# Fitting a minibinder to a bacterial DUF5615 protein

The binder covers a surface of helices and loops on a bacterial DUF5615 domain-containing protein, where hydrophobic side chains lie among charged ones. All structures and outcomes here are computed from models of the complex, not measured.

Target sequence: MARLYTDENFPLPVVEFLRTFGHDVLTARDAGNANLRIPDENVLAFALSNERAVLTRNRRDFMRLHRLQADHAGIIVCTEGSDFESLATRIHEAIATAKSLKGKLIRVNRPSA

Starting 75-residue binder: SELEKRIEKLRAQERKELFLALRAVYRKFERKAKEKGIELFDENNPLYIKAEEEFEKIKEKIEKEFKEKIEKVRQ

Structure prediction before any mutation:
């Protein structure tokens, strides 16, 4: 079980599946941060203050933030796609493999990799 | 403890029921969307909105059922 925070553009269906796997997922909407165009740096800071790893499809910007400072509760970057159950399953498996998300950047790619 | 193991078993069953319900709802509404030639997962799609509403009702029922089961185990 992991504590996760998603940005406002993250697909709700993936969030719902992750919750059925037992993960504690807080969305930007849940936190009152939806529709505010919050900068990625502040998304990461908010997640850290809540002891949550960031779960995002914004790979480029969050990979950059990780290189600037790895002192965070974790970052999971995902590919685009519409097979939301499969994506949620792969995120779940990546969390289990990592054992701890603290300070890590984890990439969840398409199955071809 | 034995009590903690029983509660965890019930919570695992609850998660499984929620997963199966979510999958069933999405598959049902994906078929409806396909019949109309549209993509389901769009926040402005009435079918998607209805799918989320249907799942929420089922989720509340499942959560209430397991809350009651867990309370009985704790007695």

Initially, the binder's first helix lies against target Pro13, Glu16, Phe17, Thr20, Phe21 and Glu85, with further contacts from a loop and the second helix. Each trial makes substitutions in the baseline, the best binder so far.

## Trial 1: lysine 9 to glutamate, glutamate 17 to alanine, leucine 22 to phenylalanine, phenylalanine 55 to tyrosine

Is this variant an improvement or a regression in binding?

Prediction: A large regression. Binder Phe22 keeps leucine's contacts with target Glu16 and Phe17 and adds Pro13. Binder Tyr55 hydrogen-bonds to target Glu16, which phenylalanine only grazed. Positions 9 and 17 make no lasting target contact. The added contacts do not explain the loss.

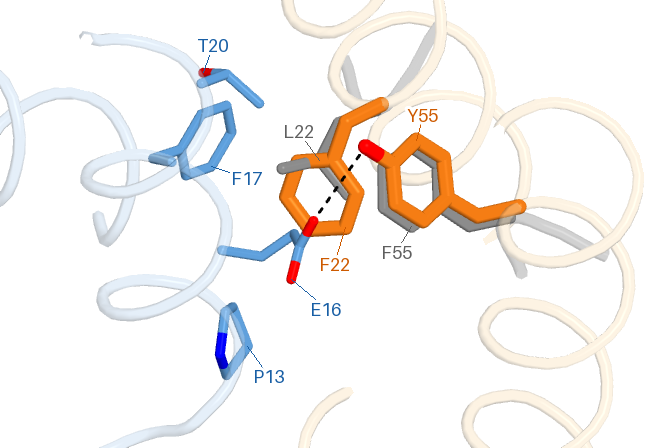
Leucine 22 to phenylalanine and phenylalanine 55 to tyrosine near target Pro13, Glu16 and Phe17, with old side chains gray, new ones orange and target residues blue. Each close-up shows one of several predicted models, with close polar atoms joined by dashes; the text goes by what most predictions agree on, which may be fewer bonds.

## Trial 2: tyrosine 26 to glutamine, glutamate 52 to methionine, phenylalanine 55 to alanine, lysine 59 to alanine

How does this variant fare against the baseline?

Prediction: Better, and it becomes the baseline. The binder shifts. Position 26, in the first helix, leaves target Pro13 and Phe17 to touch Phe84 and hydrogen-bond with Asp83 and the Glu85 backbone. In the second helix, Met52 and Ala55 meet target Pro13, and Ala59 meets target Glu16. Binder Glu43 gains a salt bridge to target Arg57.

Removing binder Glu52 from beside target Glu16 may relieve repulsion, and smaller side chains may allow closer seating, but no substitution is isolated.

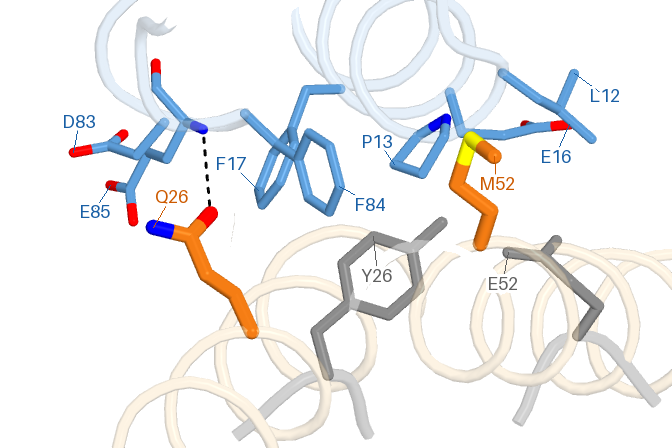
Tyrosine 26 to glutamine and glutamate 52 to methionine, with target Pro13, Glu16 and Asp83 to Glu85.

## Trial 3: phenylalanine 41 to methionine

How would this substitution change the interaction?

Prediction: It would weaken it. Both versions of this binder loop residue cover target Gly81 to Phe84, but the salt bridge from binder Glu43 to target Arg57 disappears. A flat ring may support this stretch better than a flexible chain.

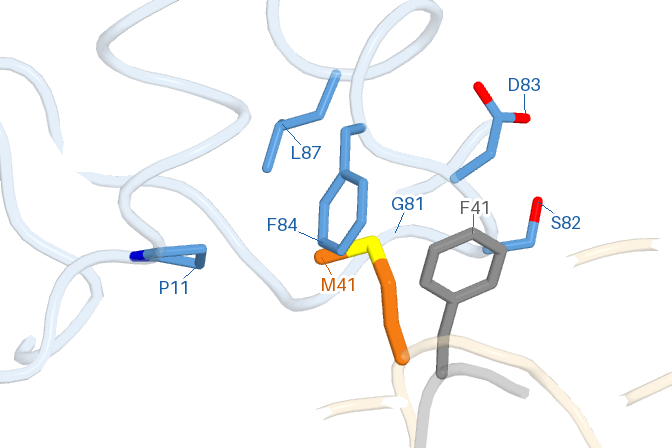
Phenylalanine 41 to methionine beside target Gly81 to Phe84.

## Trial 4: phenylalanine 19 to tryptophan, glutamine 26 to glutamate, alanine 55 to serine, glutamate 56 to asparagine

Does binding improve or regress?

Prediction: It regresses sharply, with no reliable placement of the binder. All the replaced residues touch the target in the baseline. Binder Asn56 cannot reproduce glutamate's salt bridge to target Arg29, and binder Glu26 could repel target Asp83, but the cause remains uncertain.

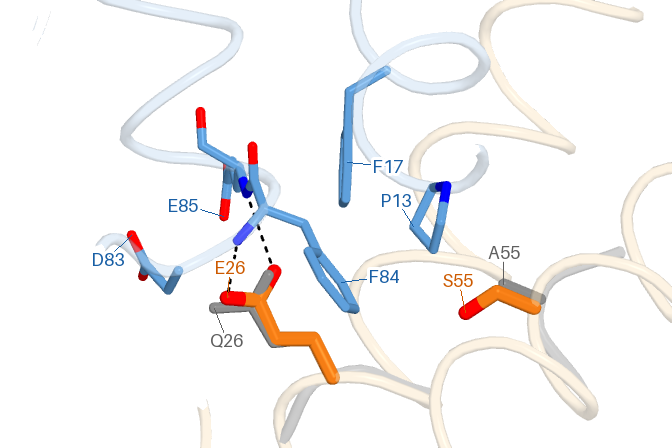
Glutamine 26 to glutamate and alanine 55 to serine, with target Pro13, Asp83 and Glu85.

## Trial 5: phenylalanine 19 to lysine, arginine 23 to asparagine, glutamine 26 to phenylalanine, glutamate 63 to tyrosine

How does the binder fare with these substitutions?

Prediction: Far worse, and its position is uncertain. The binder gives up the Phe19 ring against target Phe17 and Phe21, the Arg23 charge paired with target Glu85, and the hydrogen-bonding amide of Gln26. Any of these could matter; position 63 has no stable baseline contact.

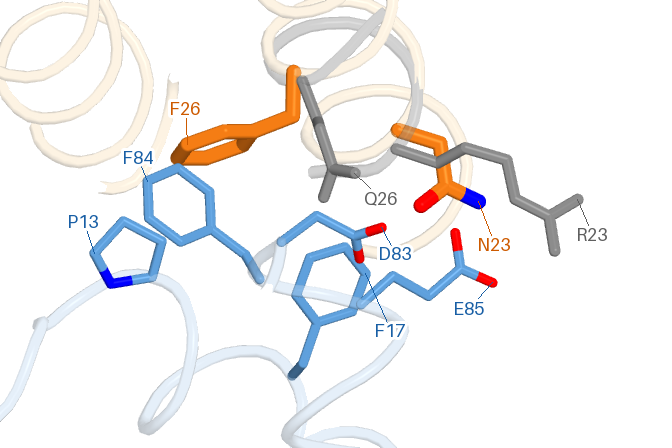
Glutamine 26 to phenylalanine and arginine 23 to asparagine, overlaid on the earlier design's pose, near target Phe17, Asp83 and Glu85.

## Trial 6: alanine 51 to tryptophan

What would this do to the interaction?

Prediction: It would weaken it greatly. Alanine, in the binder's second helix, only brushes target Phe84. Tryptophan presses against both Phe84 and Pro13, while binder Ala55 loses target Pro13. The bulky ring may wedge the helix away.

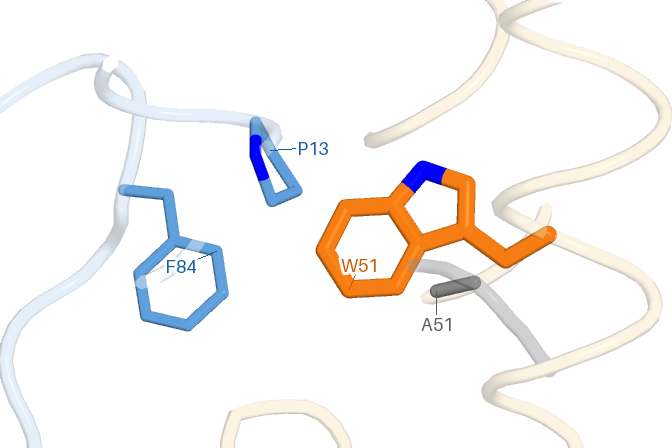
Alanine 51 to tryptophan beside target Pro13 and Phe84.

## Trial 7: glutamine 13 to glutamate

Is this an improvement or a regression?

Prediction: Neither; it performs on par, and the baseline stays. Neither side chain at this first-helix position keeps contact with the target, which probably explains why the added charge matters little.

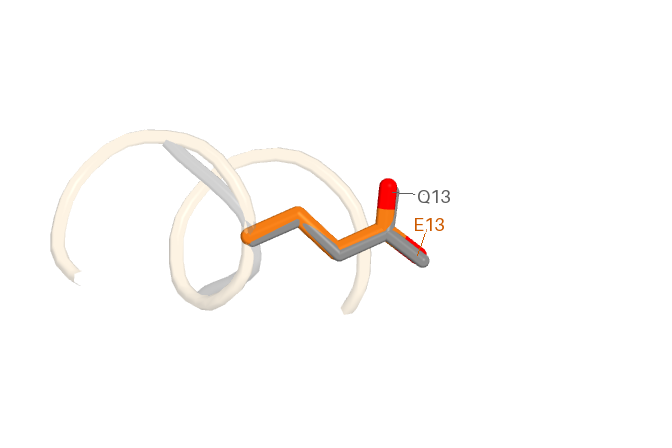
Glutamine 13 to glutamate, with no target residue close enough to draw.

## Trial 8: isoleucine 38 to valine, phenylalanine 41 to methionine

How does this pair fare against the baseline?

Prediction: Worse. Binder Met41 again covers target Gly81 to Phe84, while loop position 38 stays off the interface. Trial 3 suggests that methionine is enough to account for the decline.

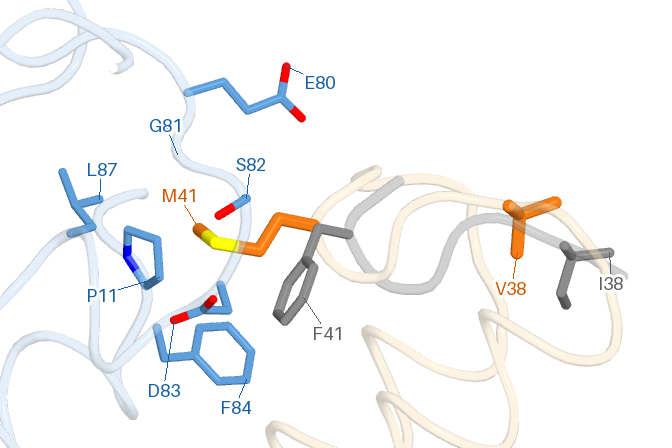
Phenylalanine 41 to methionine and isoleucine 38 to valine, with target Glu80 to Phe84.

## Trial 9: phenylalanine 41 to tyrosine

How would the interaction respond?

Prediction: It would strengthen, and Tyr41 joins the baseline. The binder's ring still covers target Gly81 to Phe84. A hydroxyl may suit this partly polar loop, but no new hydrogen bond appears, so the contacts leave the gain unexplained.

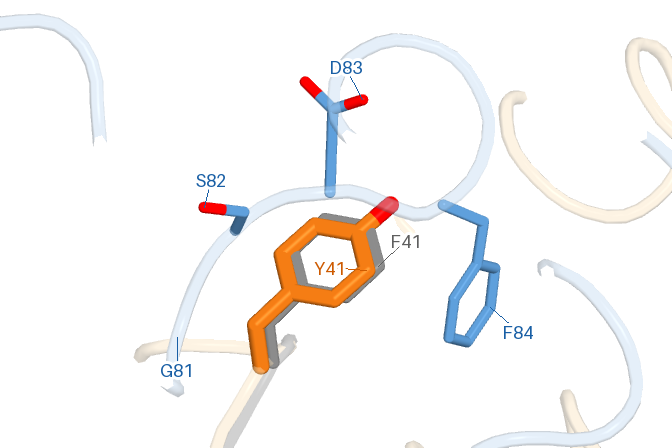
Phenylalanine 41 to tyrosine against target Gly81 to Phe84.

## Trial 10: arginine 15 to lysine

For binding, is this an improvement or a regression?

Prediction: A regression. Both first-helix side chains are positive and rest on target Thr20. Arginine's broad, flat tip may fit better, though the contacts show no difference.

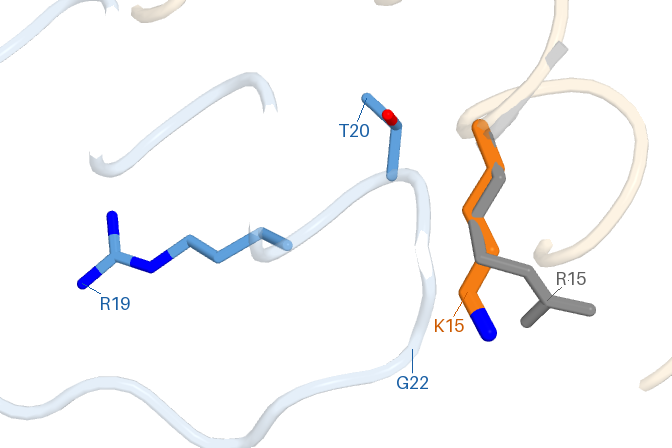
Arginine 15 to lysine near target Arg19, Thr20 and Gly22.

## Trial 11: alanine 51 to tryptophan

How does this substitution fare with binder Tyr41 present?

Prediction: Far worse than the baseline. Binder Trp51 lies against target Phe84, and binder Ala55 again loses target Pro13. Binder Tyr41 gains a hydrogen bond to the target's Phe84 backbone but leaves Gly81. The repeated result supports crowding as the cause.

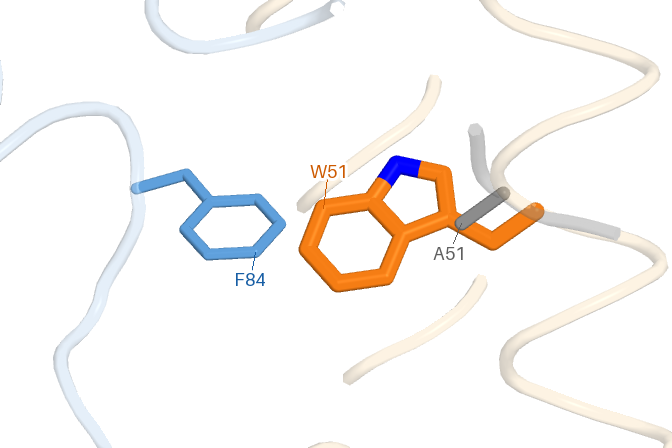
Alanine 51 to tryptophan beside target Phe84.

## Trial 12: glutamate 30 to lysine

How would reversing this charge change the interaction?

Prediction: It would weaken it greatly. In the binder's first helix, Lys30 replaces a like-charge pairing with a salt bridge to target Asp83. Meanwhile, binder Gln26 trades its hydrogen bond to Asp83 for one to the target's Phe84 backbone. Lysine may compete for the aspartate, though this trade hardly explains so large a loss.

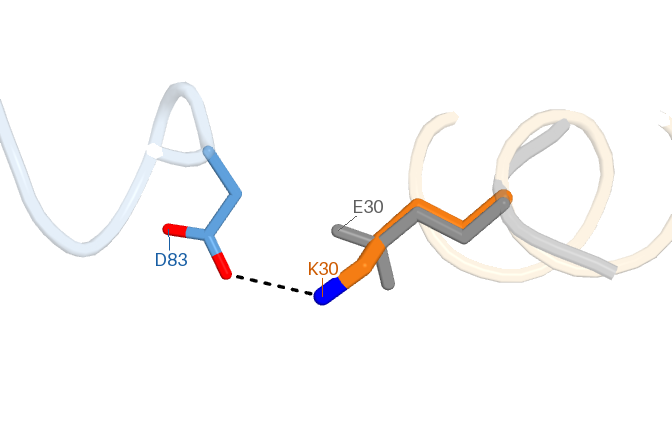
Glutamate 30 to lysine beside target Asp83.

## Trial 13: glutamine 26 to lysine, glutamate 30 to tyrosine

Does this pair improve on the baseline or regress?

Prediction: It regresses severely, yielding no dependable pose. Lysine might seem suited to target Asp83 and Glu85, but it lacks glutamine's ability to both donate and accept hydrogen bonds. Its effect cannot be separated from that of binder Tyr30.

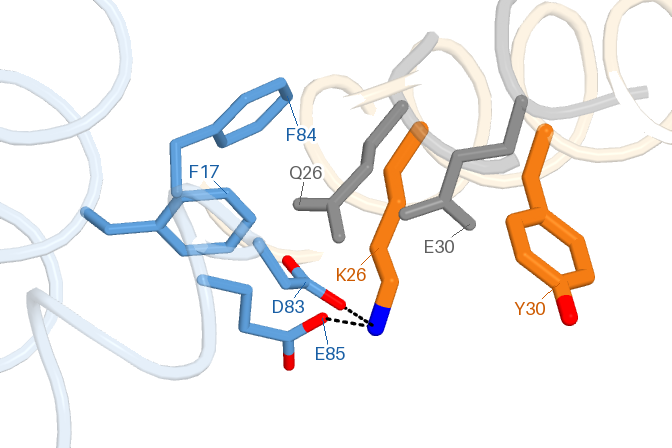
Glutamine 26 to lysine and glutamate 30 to tyrosine, with target Asp83 to Glu85.

## Trial 14: leucine 22 to phenylalanine, arginine 23 to lysine, glutamine 26 to tryptophan, tyrosine 41 to phenylalanine

How does this combination fare?

Prediction: Far worse. The binder shifts, with Phe22 and Trp26 both against target Pro13 and Phe17. Binder Lys23 keeps the salt bridge to target Glu85, but position 26 loses its hydrogen bonds, binder Phe41 retains only target Phe84, and binder Glu43 leaves target Arg57. The added rings may pull the binder away from the target's loop.

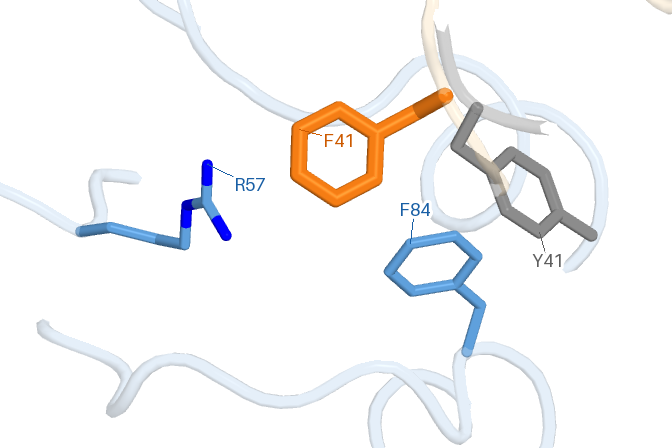
Tyrosine 41 to phenylalanine, with the old binder overlaid on the new pose, near target Arg57 and Phe84.

## Trial 15: phenylalanine 19 to histidine, arginine 23 to histidine, glutamine 26 to glutamate, glutamate 43 to aspartate

What would these substitutions do to the interaction?

Prediction: They would weaken it. Both binder histidines hydrogen-bond to target Glu85, and binder Asp43 still pairs with target Arg57. However, position 23 loses its salt bridge, and binder Glu26 gives up target Asp83 and sits near the like-charged Glu85. These costs, with a less hydrophobic ring at 19, may outweigh the new bonds.

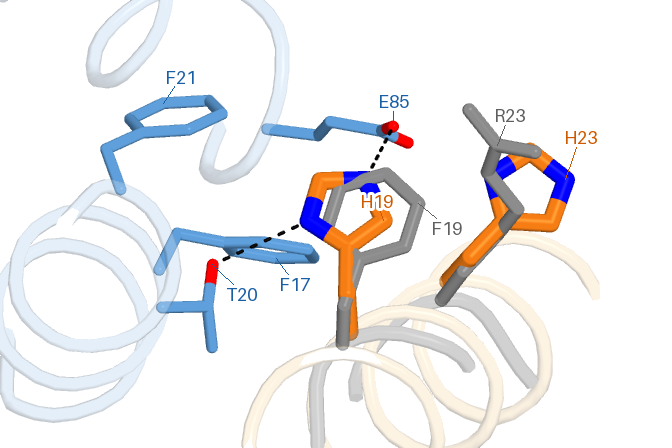
Phenylalanine 19 to histidine and arginine 23 to histidine, with target Phe17, Thr20, Phe21 and Glu85.

## Trial 16: alanine 51 to valine, methionine 52 to glutamine

Is this variant an improvement or a regression?

Prediction: An improvement, and both substitutions enter the baseline. Binder Val51 settles against target Phe84, perhaps filling space that alanine leaves and tryptophan overfills. Binder Gln52 drops methionine's contact with target Pro11, keeps Pro13 and hydrogen-bonds to the Leu12 backbone. Either or both could supply the gain.

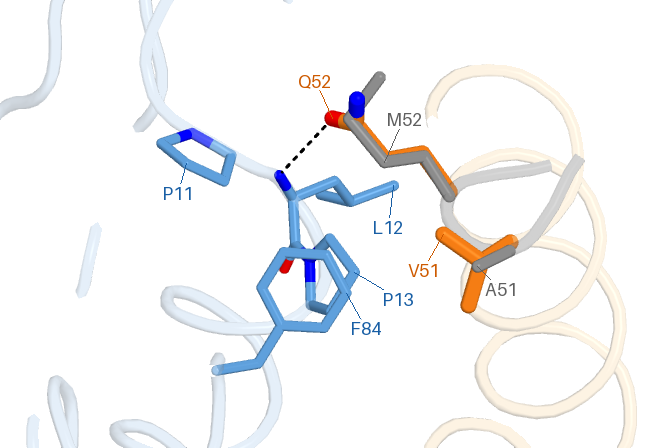
Methionine 52 to glutamine and alanine 51 to valine, with target Pro11 to Pro13 and Phe84.

## Trial 17: phenylalanine 19 to tyrosine

How does this variant compare with the baseline?

Prediction: It fares about equally and is not kept. The binder's ring still meets target Phe17, Thr20, Phe21 and Glu85. Tyrosine adds a hydrogen bond to Glu85 while binder Gln26 loses its bond to target Asp83, so the changes may cancel.

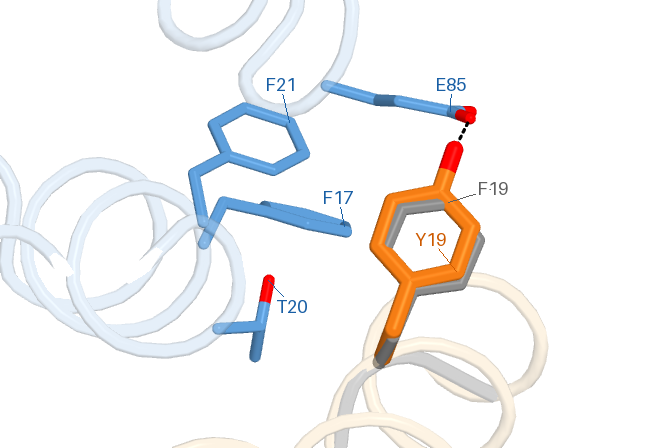
Phenylalanine 19 to tyrosine among target Phe17, Thr20, Phe21 and Glu85.

## The resulting binder

The best design comes from trial 16 and carries Gln26, Tyr41, Val51, Gln52, Ala55 and Ala59. It is predicted to bind far better than the start, with a confidently modelled interface.

Final sequence: SELEKRIEKLRAQERKELFLALRAVQRKFERKAKEKGIELYDENNPLYIKVQEEAEKIAEKIEKEFKEKIEKVRQ

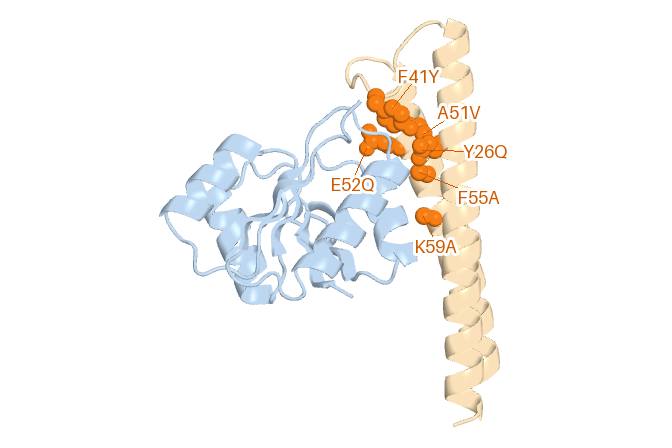
The whole final complex, with the target pale blue, the binder pale orange and side chains that differ from the start as orange spheres.

## What this target wants

On the binder's first helix, the predictions favor Arg15 against target Thr20, phenylalanine or tyrosine at 19 against target Phe17 and Phe21, and Leu22 beside target Glu16 and Phe17. Binder Arg23 pairs with target Glu85, while Gln26 hydrogen-bonds to target Asp83 and the Glu85 backbone.

In the binder's loop, they favor a ring at 41, preferably tyrosine, over target Gly81 to Phe84, and an acid at 43 facing target Arg57. The favored second helix has Val51 against target Phe84, Gln52 reaching the target's Leu12 backbone, small residues at 55 and 59, and Glu56 paired with target Arg29. Several of these choices are supported only in combination.

The predictions disfavor lysine at binder positions 15 and 30, methionine at 41 and tryptophan at 51, as well as the tested combinations that add a ring at 22 or replace Gln26. An extra contact, even a salt bridge, can accompany weaker predicted binding, so judge each substitution by its effect on the whole interface.